# Fitting a nanobody to an Agathobacter plasmid stabilization system protein

Target sequence: MKYNVDISPDAKKELNNYISGAMEFGSESVSKILDAFDECICILETTPNAGFDKLKYIPAKYKVIHLWKHYWMIFQIYEDEHCVKIDYVIDDRQNYGRFVH

Starting nanobody: QVQLVESGGGLVQAGGSLRLSCTASGYTFSKQLDAWYRQAPGKERELVAAIIRIGMIVYADSVKGRFTISRDNTKNTVSLQMDSLKPEDTAVYYCNAYDRDPAPGRKSRFWGQGTQVTVSS

This is the structural model for those sequences.
Amino acid sequence: MKYNVDISPDAKKELNNYISGAMEFGSESVSKILDAFDECICILETTPNAGFDKLKYIPAKYKVIHLWKHYWMIFQIYEDEHCVKIDYVIDDRQNYGRFVH
Amino acid sequence: QVQLVESGGGLVQAGGSLRLSCTASGYTFSKQLDAWYRQAPGKERELVAAIIRIGMIVYADSVKGRFTISRDNTKNTVSLQMDSLKPEDTAVYYCNAYDRDPAPGRKSRFWGQGTQVTVSS
């Protein structure tokens, strides 16, 4: 049974900012980010428990999945609703611990 | 065999509107990644709009607020409504689809032949 995957307003904004920045480097870069995001959604729909806790300073309730280059998506699984919620999209080079709580 | 056919292009004066459509055969647009790209003479192809699997929609900054992408599953069609057209929107517009699980030996990404949009001053 597939999970329903939702994206928070904050994560959507962060992803849009990343895509907009990539547009300056051409359509191939944008296409790769869109393809990577779609692949991540497919994984979260089918096997969200395969996510890894590999980033420092992330509370234990979260799981992480690598998006593209230095960007990661931080999500939670709500089993009662069969739902995965992407809470944040972060750059692992930034101080993301300040707002991920 | 996957085939994408664009229609609705043409010549229009600045400030006018056009609606592009892309109809697929051998492929279903449903909840997959579908997009419109464009290429002006002497320029690189650029993203115009995309619908991502979870219903998230992305627009290029240059068209945001003027263009609307939509999908009609009953007609197996992806459309691009283009309002407030400007001369810089002049380009060949391409429908693009991504099949995540293509048959062995087949491509995962498909392009239409393109439809010309010309916006005169």
């Amino acid at each position: 049974m597939k999970y329903n995957v939702d994206i928070s307003p904050d994560a959507k904004k962060e992803l849009n900012n990343y895509i907009s920045g990539a547009m300056e480097f051409g359509s191939e870069s944008v296409s790769k980010i869109l393809d990577a995001f779609d692949e991540c959604i497919c994984i979260l729909e089918t096997t969200p428990n395969a996510g890894f806790d590999k980033l420092k300073y992330i509370p234990a309730k979260y799981k992480v999945i690598h998006l593209w280059k230095h960007y990661w998506m931080i999500f939670q699984i709500y089993e009662d609703e069969h739902c995965v919620k992407i809470d944040y999209v972060i750059d692992d080079r930034q101080n993301y611990g300040r707002f991920v709580h | 065999q996957v085939q994408l056919v664009e229609s609705g292009g043409g010549l229009v004066q600045a400030g006018g509107s056009l609606r592009l459509s892309c109809t697929a055969s051998g492929y279903t647009f449903s909840k997959q990644l579908d997009a419109w790209y464009r290429q002006a003479p002497g320029k690189e192809r650029e993203l115009v709009a995309a619908i991502i699997r979870i219903g998230m929609i992305v627009y290029a900054d240059s068209v945001k607020g003027r263009f609307t992408i939509s999908r009609d599953n009953t007609k197996n069609t992806v459309s691009l409504q283009m309002d407030s057209l400007k001369p810089e929107d002049t380009a060949v517009y391409y429908c693009n689809a991504y099949d995540r699980d293509p048959a062995p030996g087949r491509k995962s990404r498909f392009w239409g032949q393109g439809t010309q949009v010309t916006v005169s001053s």

The site is mostly helical. Target I7, L15, I19, L34, F37 and I41 form a hydrophobic surface beside an acidic stretch of D35, D38, E39 and E45. Numbering is sequential along each chain, without an antibody scheme.

All structures and binding effects here are computed estimates, untested by experiment. Each mutant is built on and compared with the baseline, the best design so far.

## The acidic stretch and its borders

We begin with A50G/Y98F. Binder A50 grazes target L34, and Y98 grazes target D35 and D38. In the model, the pair renders the binder less sticky. F98 rests against target D35, but G50 has no lasting contact and binder V58 leaves target I19. Glycine may loosen the strand supporting CDR2.

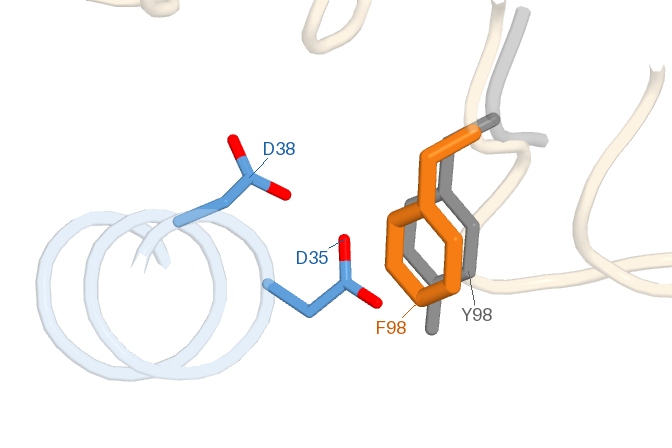
Y98F near target D35 and D38, with the old side chain gray, the new one orange and target residues blue. These views use one predicted model apiece and draw its polar contacts as dashes; the text goes by what most predictions agree on, which may be fewer bonds.

Let's talk about R53K/V58R. Binder R53 forms salt bridges with target D38 and E45 and touches I41, while V58 covers target I19. The pair is predicted to hurt binding badly. No reliable placement emerges, perhaps because R58 brings charge to a hydrophobic contact.

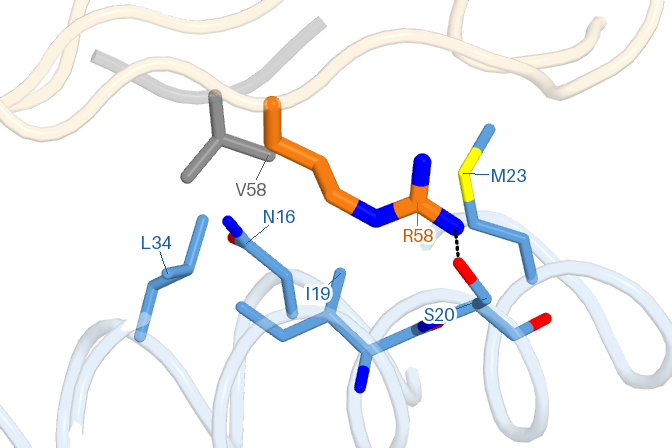
V58R beside target I19, S20 and M23.

R53P/R109V replaces the same R53 along with R109, which hydrogen-bonds to target S31 and pairs with target D35. The computed call: worse. The binder docks differently, with P53 on target L34 and V109 disengaged. Lost salt bridges or proline's rigid backbone could be responsible.

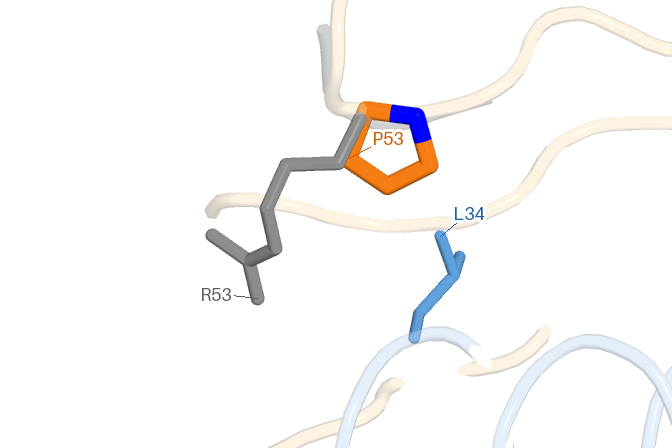
R53P near target L34, with the old binder laid onto the new pose.

L33I/R109V combines that CDR3 substitution with one at L33, which lies against target L34 and D35. Summary of the prediction: a neutral change, not carried forward. I33 keeps only target L34, and V109 is again disengaged. Binder R100 picks up target D35, which may compensate.

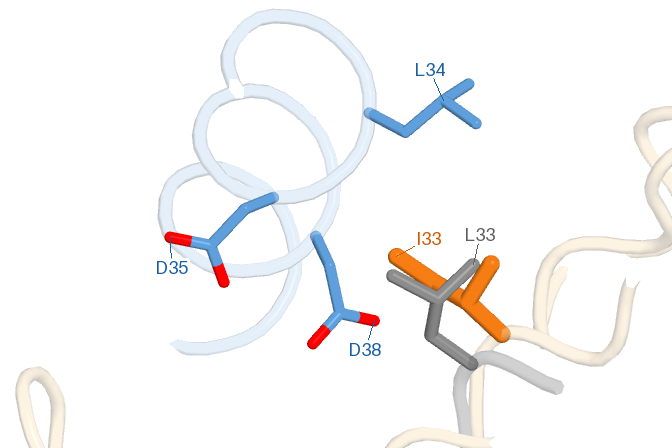
L33I beside target L34, D35 and D38.

I54Y/R109L alters I54, nestled against target I7, F37 and I41, and the arginine paired with target D35. As modeled, this renders the binder less sticky. Its placement is uncertain. Tyrosine may crowd the hydrophobic patch, and leucine cannot form a salt bridge.

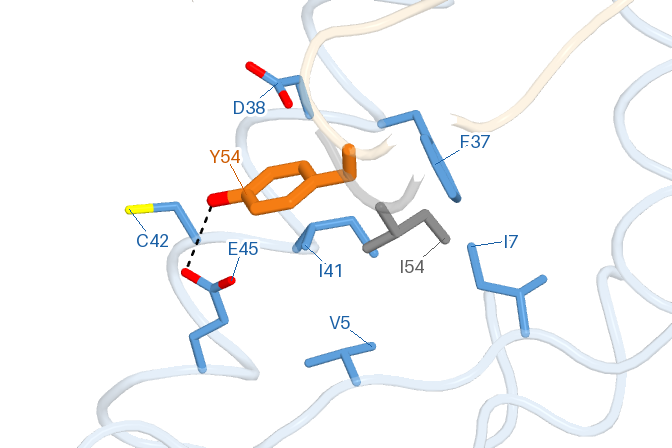
I54Y among target V5, I7, F37 and I41.

Consider R53Y/R109Y, which exchanges the arginines serving target D38, E45 and D35 for aromatic rings. It hurts predicted binding. The model settles on no clear complex, plausibly because neutral rings complement this acidic surface poorly.

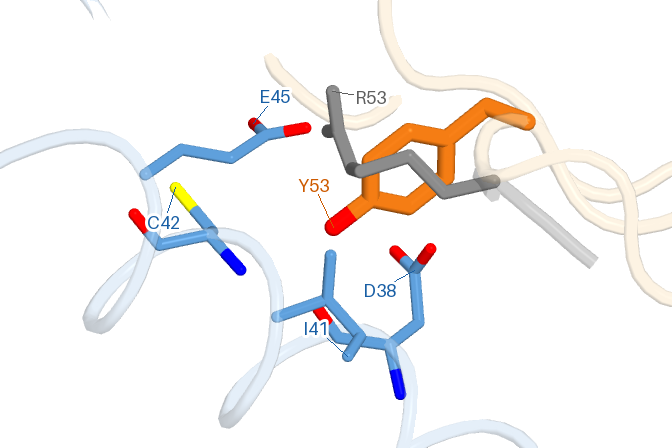
R53Y near target D38, I41 and E45, laid onto the earlier design's pose.

In I52Y/R100N, the outgoing I52 touches target L34 and F37, while R100 pairs with target D38 and E39 and touches C42. The predicted call: worse. Without a dependable structure, crowding at binder position 52 and lost charge at 100 remain guesses.

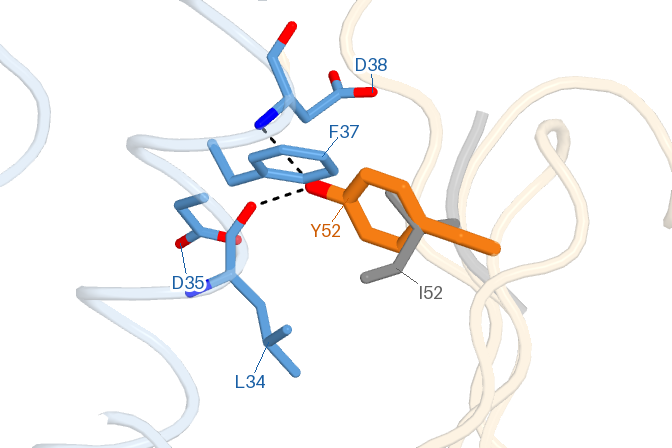
I52Y beside target L34, F37 and D38.

R100K/R109I changes both CDR3 arginines facing target D35, D38 and E39. In summary, a predicted setback. K100 preserves the salt bridges, but I109 disengages, binder R53 loses target I41, and binder I54 loses target I7. Lysine may be less able than arginine to cover for a missing R109.

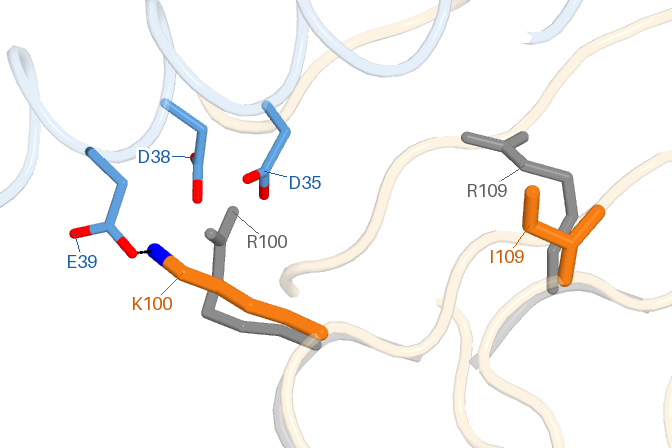
R100K/R109I near target D35, D38 and E39, with the old binder laid onto the new pose.

## CDR2 on the hydrophobic surface, CDR3 alongside

R53K/M56F changes the arginine bridging target D38 and E45, plus M56, which touches target K12, L15 and F37. In the model, the pair renders the binder stickier, and it becomes the baseline. F56 keeps methionine's partners and adds target N16 and I19. K53 retains only the bridge to target E45, and binder I52 leaves target L34. The broad ring is a plausible source of the gain, though neither substitution is tested alone.

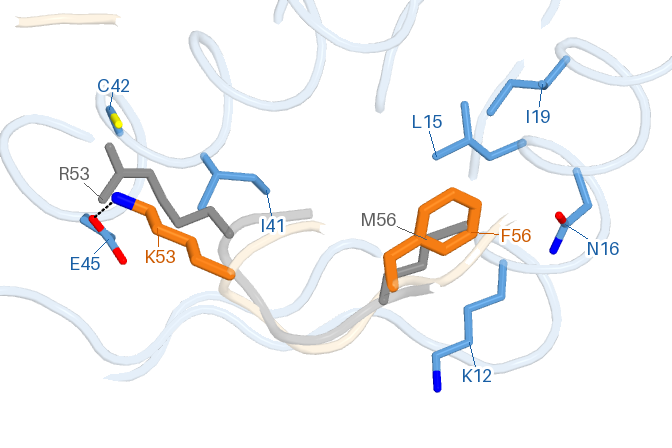
R53K/M56F with target K12, L15, N16, I19 and E45.

Now take F56S/I57A, which replaces that ring and its neighbor I57, a residue just brushing target N16. It is expected to hurt binding severely. No trustworthy arrangement appears, probably because small, polar serine cannot cover the surface around target L15.

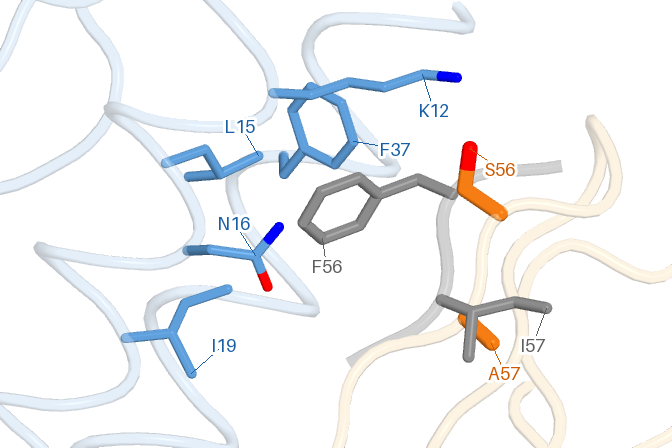
F56S/I57A near target L15, N16 and F37, laid onto the earlier design's pose.

R100Y/R109N returns to CDR3, where R100 now leans on target E39 and C42, and R109 still holds target S31 and D35. The computed call: worse. Y100 meets target D38, while N109 finds no steady partner. Binder I54 gains target V5, and binder A60 loses target M23. Removing both charges likely weakens attraction to the acidic stretch.

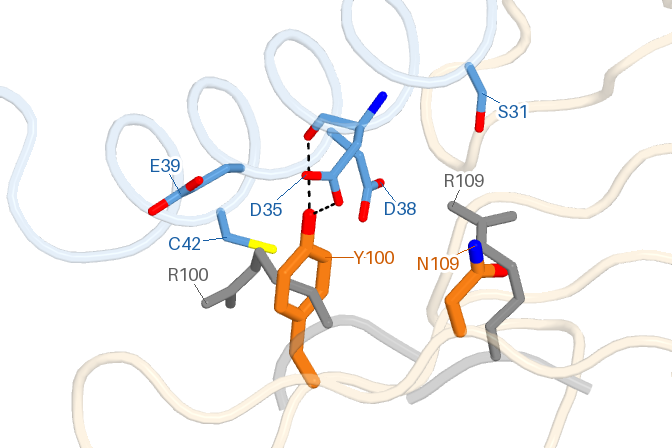
R100Y/R109N with target S31, D35, D38 and E39.

I54V/F56M shortens the side chain on target I7, F37 and I41 and removes the ring spanning target K12, L15, N16, I19 and F37. Summary of the prediction: a setback. V54 trades target I7 for V5, and M56 reaches only target K12 and L15. The hydrogen bond to target S31 passes from binder R109 to binder Y37. Thinner hydrophobic coverage may explain the loss.

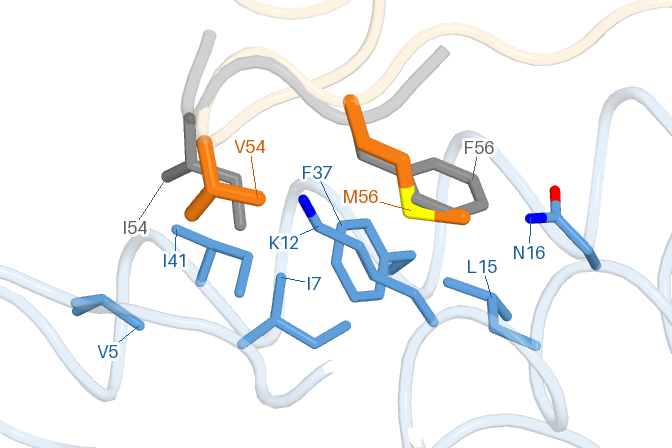
I54V/F56M among target V5, I7, K12, L15 and F37.

I54M/R100N changes the same isoleucine and the arginine resting on target E39 and C42. As modeled, this renders the binder far less sticky. Its position is unresolved. Flexible methionine may fit less snugly than branched isoleucine, while asparagine gives up reach and charge.

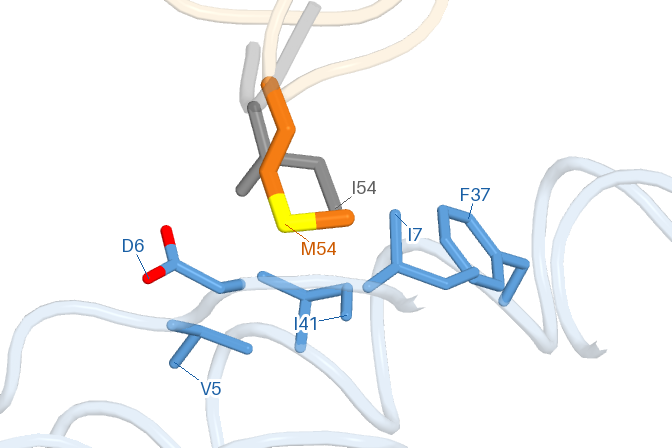
I54M beside target I7, F37 and I41.

Let's turn to F56M/R100L, replacing the ring over target L15 and the arginine beside target E39. It hurts predicted binding greatly. The structure is too uncertain to read, but reduced packing and lost charge could add up.

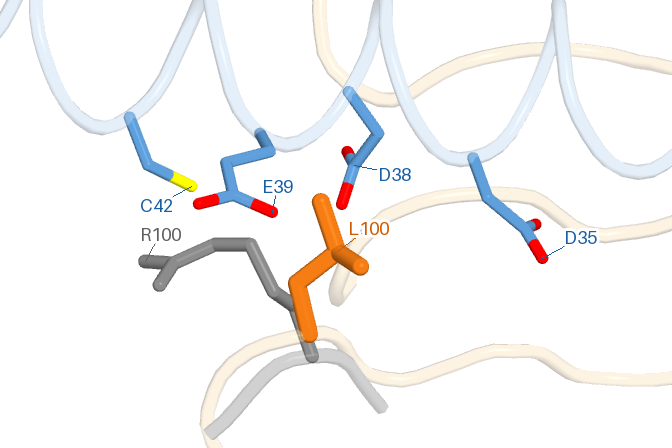
R100L near target D38, E39 and C42, laid onto the earlier design's pose.

## Around target D38 and E45

In L33H/Y98N, the outgoing L33 touches target L34, and Y98 lies against target D35. The predicted call: better, and both substitutions join the baseline. H33 keeps target L34 and hydrogen-bonds with target D38, including through backbone. N98 only skims target D35. Binder Q32 and K107 now reach target D38 and D35 respectively, although F56 loses target I19. The new hydrogen bonds probably help, and the smaller N98 may make room for them.

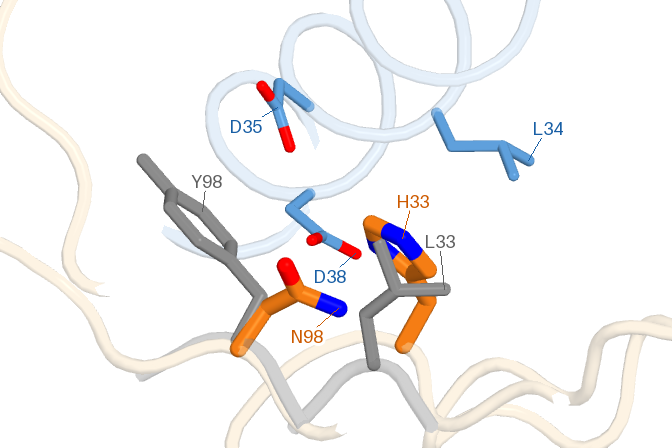
L33H/Y98N with target L34, D35 and D38.

I52T/K53R alters I52, on target F37, and K53, which pairs with target E45 near the like-charged target K2. In summary, a predicted improvement, and the new baseline. Both positions keep the same partners, so local contacts do not explain the gain. A new hydrogen bond from binder D61 to target S20 may contribute.

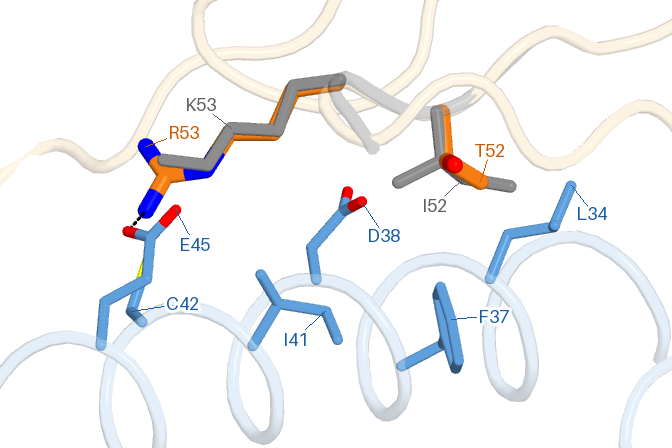
I52T/K53R with target F37, I41 and E45.

K31I/Q32N lies in CDR1, where K31 has no regular partner and Q32 touches target D38. In the model, it renders the binder about as sticky as before, so the baseline stands. N32 still meets target D38 and I31 stays free, consistent with an undisturbed interface.

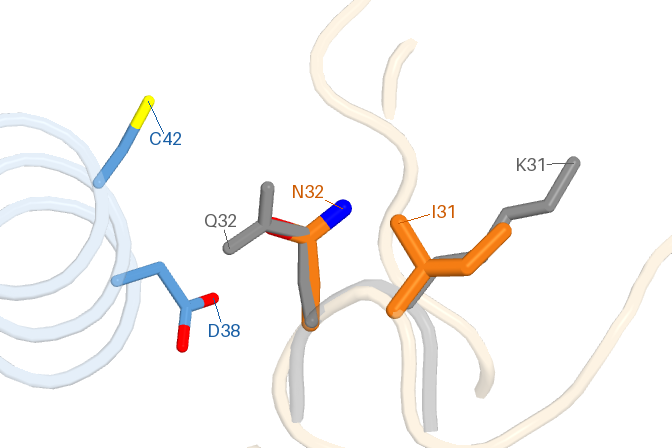
K31I/Q32N near target D38 and C42.

Let's talk about R53E/N98Y. Binder R53 pairs with target E45, and N98 skims target D35. This mutant is predicted to hurt binding sharply. E53 now faces target E45 with like charge. Binder Y98 and H33 touch target D35, but binder Q32, A60 and D61 lose target D38, M23 and S20. Repulsion is a likely cause, though the restored tyrosine may share the blame.

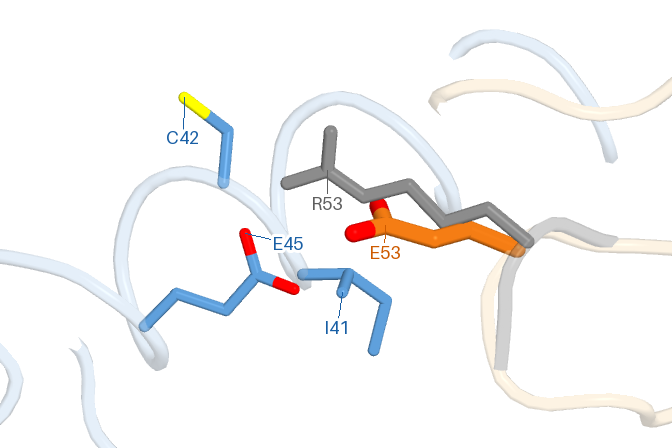
R53E beside target I41, C42 and E45.

## The whole interface

The best design carries L33H/I52T/M56F/Y98N, with arginine restored at position 53, and is predicted to bind far better than the start.

Final nanobody: QVQLVESGGGLVQAGGSLRLSCTASGYTFSKQHDAWYRQAPGKERELVAAITRIGFIVYADSVKGRFTISRDNTKNTVSLQMDSLKPEDTAVYYCNANDRDPAPGRKSRFWGQGTQVTVSS

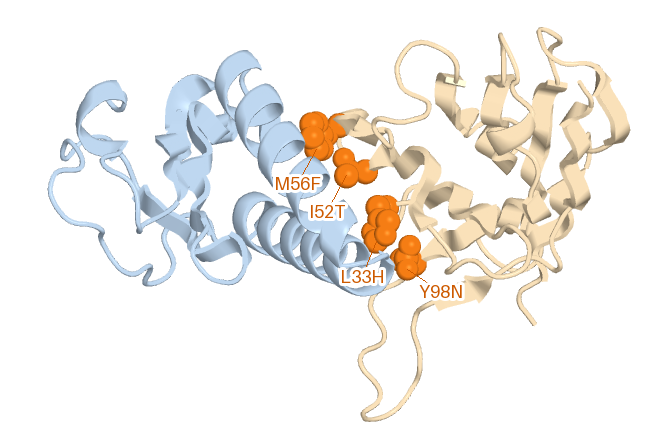
The final complex, with the target pale blue, the binder pale orange and side chains differing from the start as orange spheres.

On the hydrophobic surface, the predictions favor branched binder I54 against target I7, F37 and I41, and aromatic F56 over target K12, L15 and N16. Compact T52 and V58 flank them, while the framework adds contacts from target S20 to V30.

Along the acidic stretch, they favor hydrogen-bonding H33 at target D38, accompanied by the smaller N98, and positive side chains at binder positions 53, 100 and 109, facing target E45, E39 and D35. Losing R109 is tolerated only in the mutant where R100 takes over its salt bridge.

Because the substitutions come in pairs, individual lessons remain inferences. The predictions argue against neutral or acidic residues at binder position 53, uncharged ones at 100, tyrosine at 52 or 54, a smaller side chain at 56, and arginine at 58.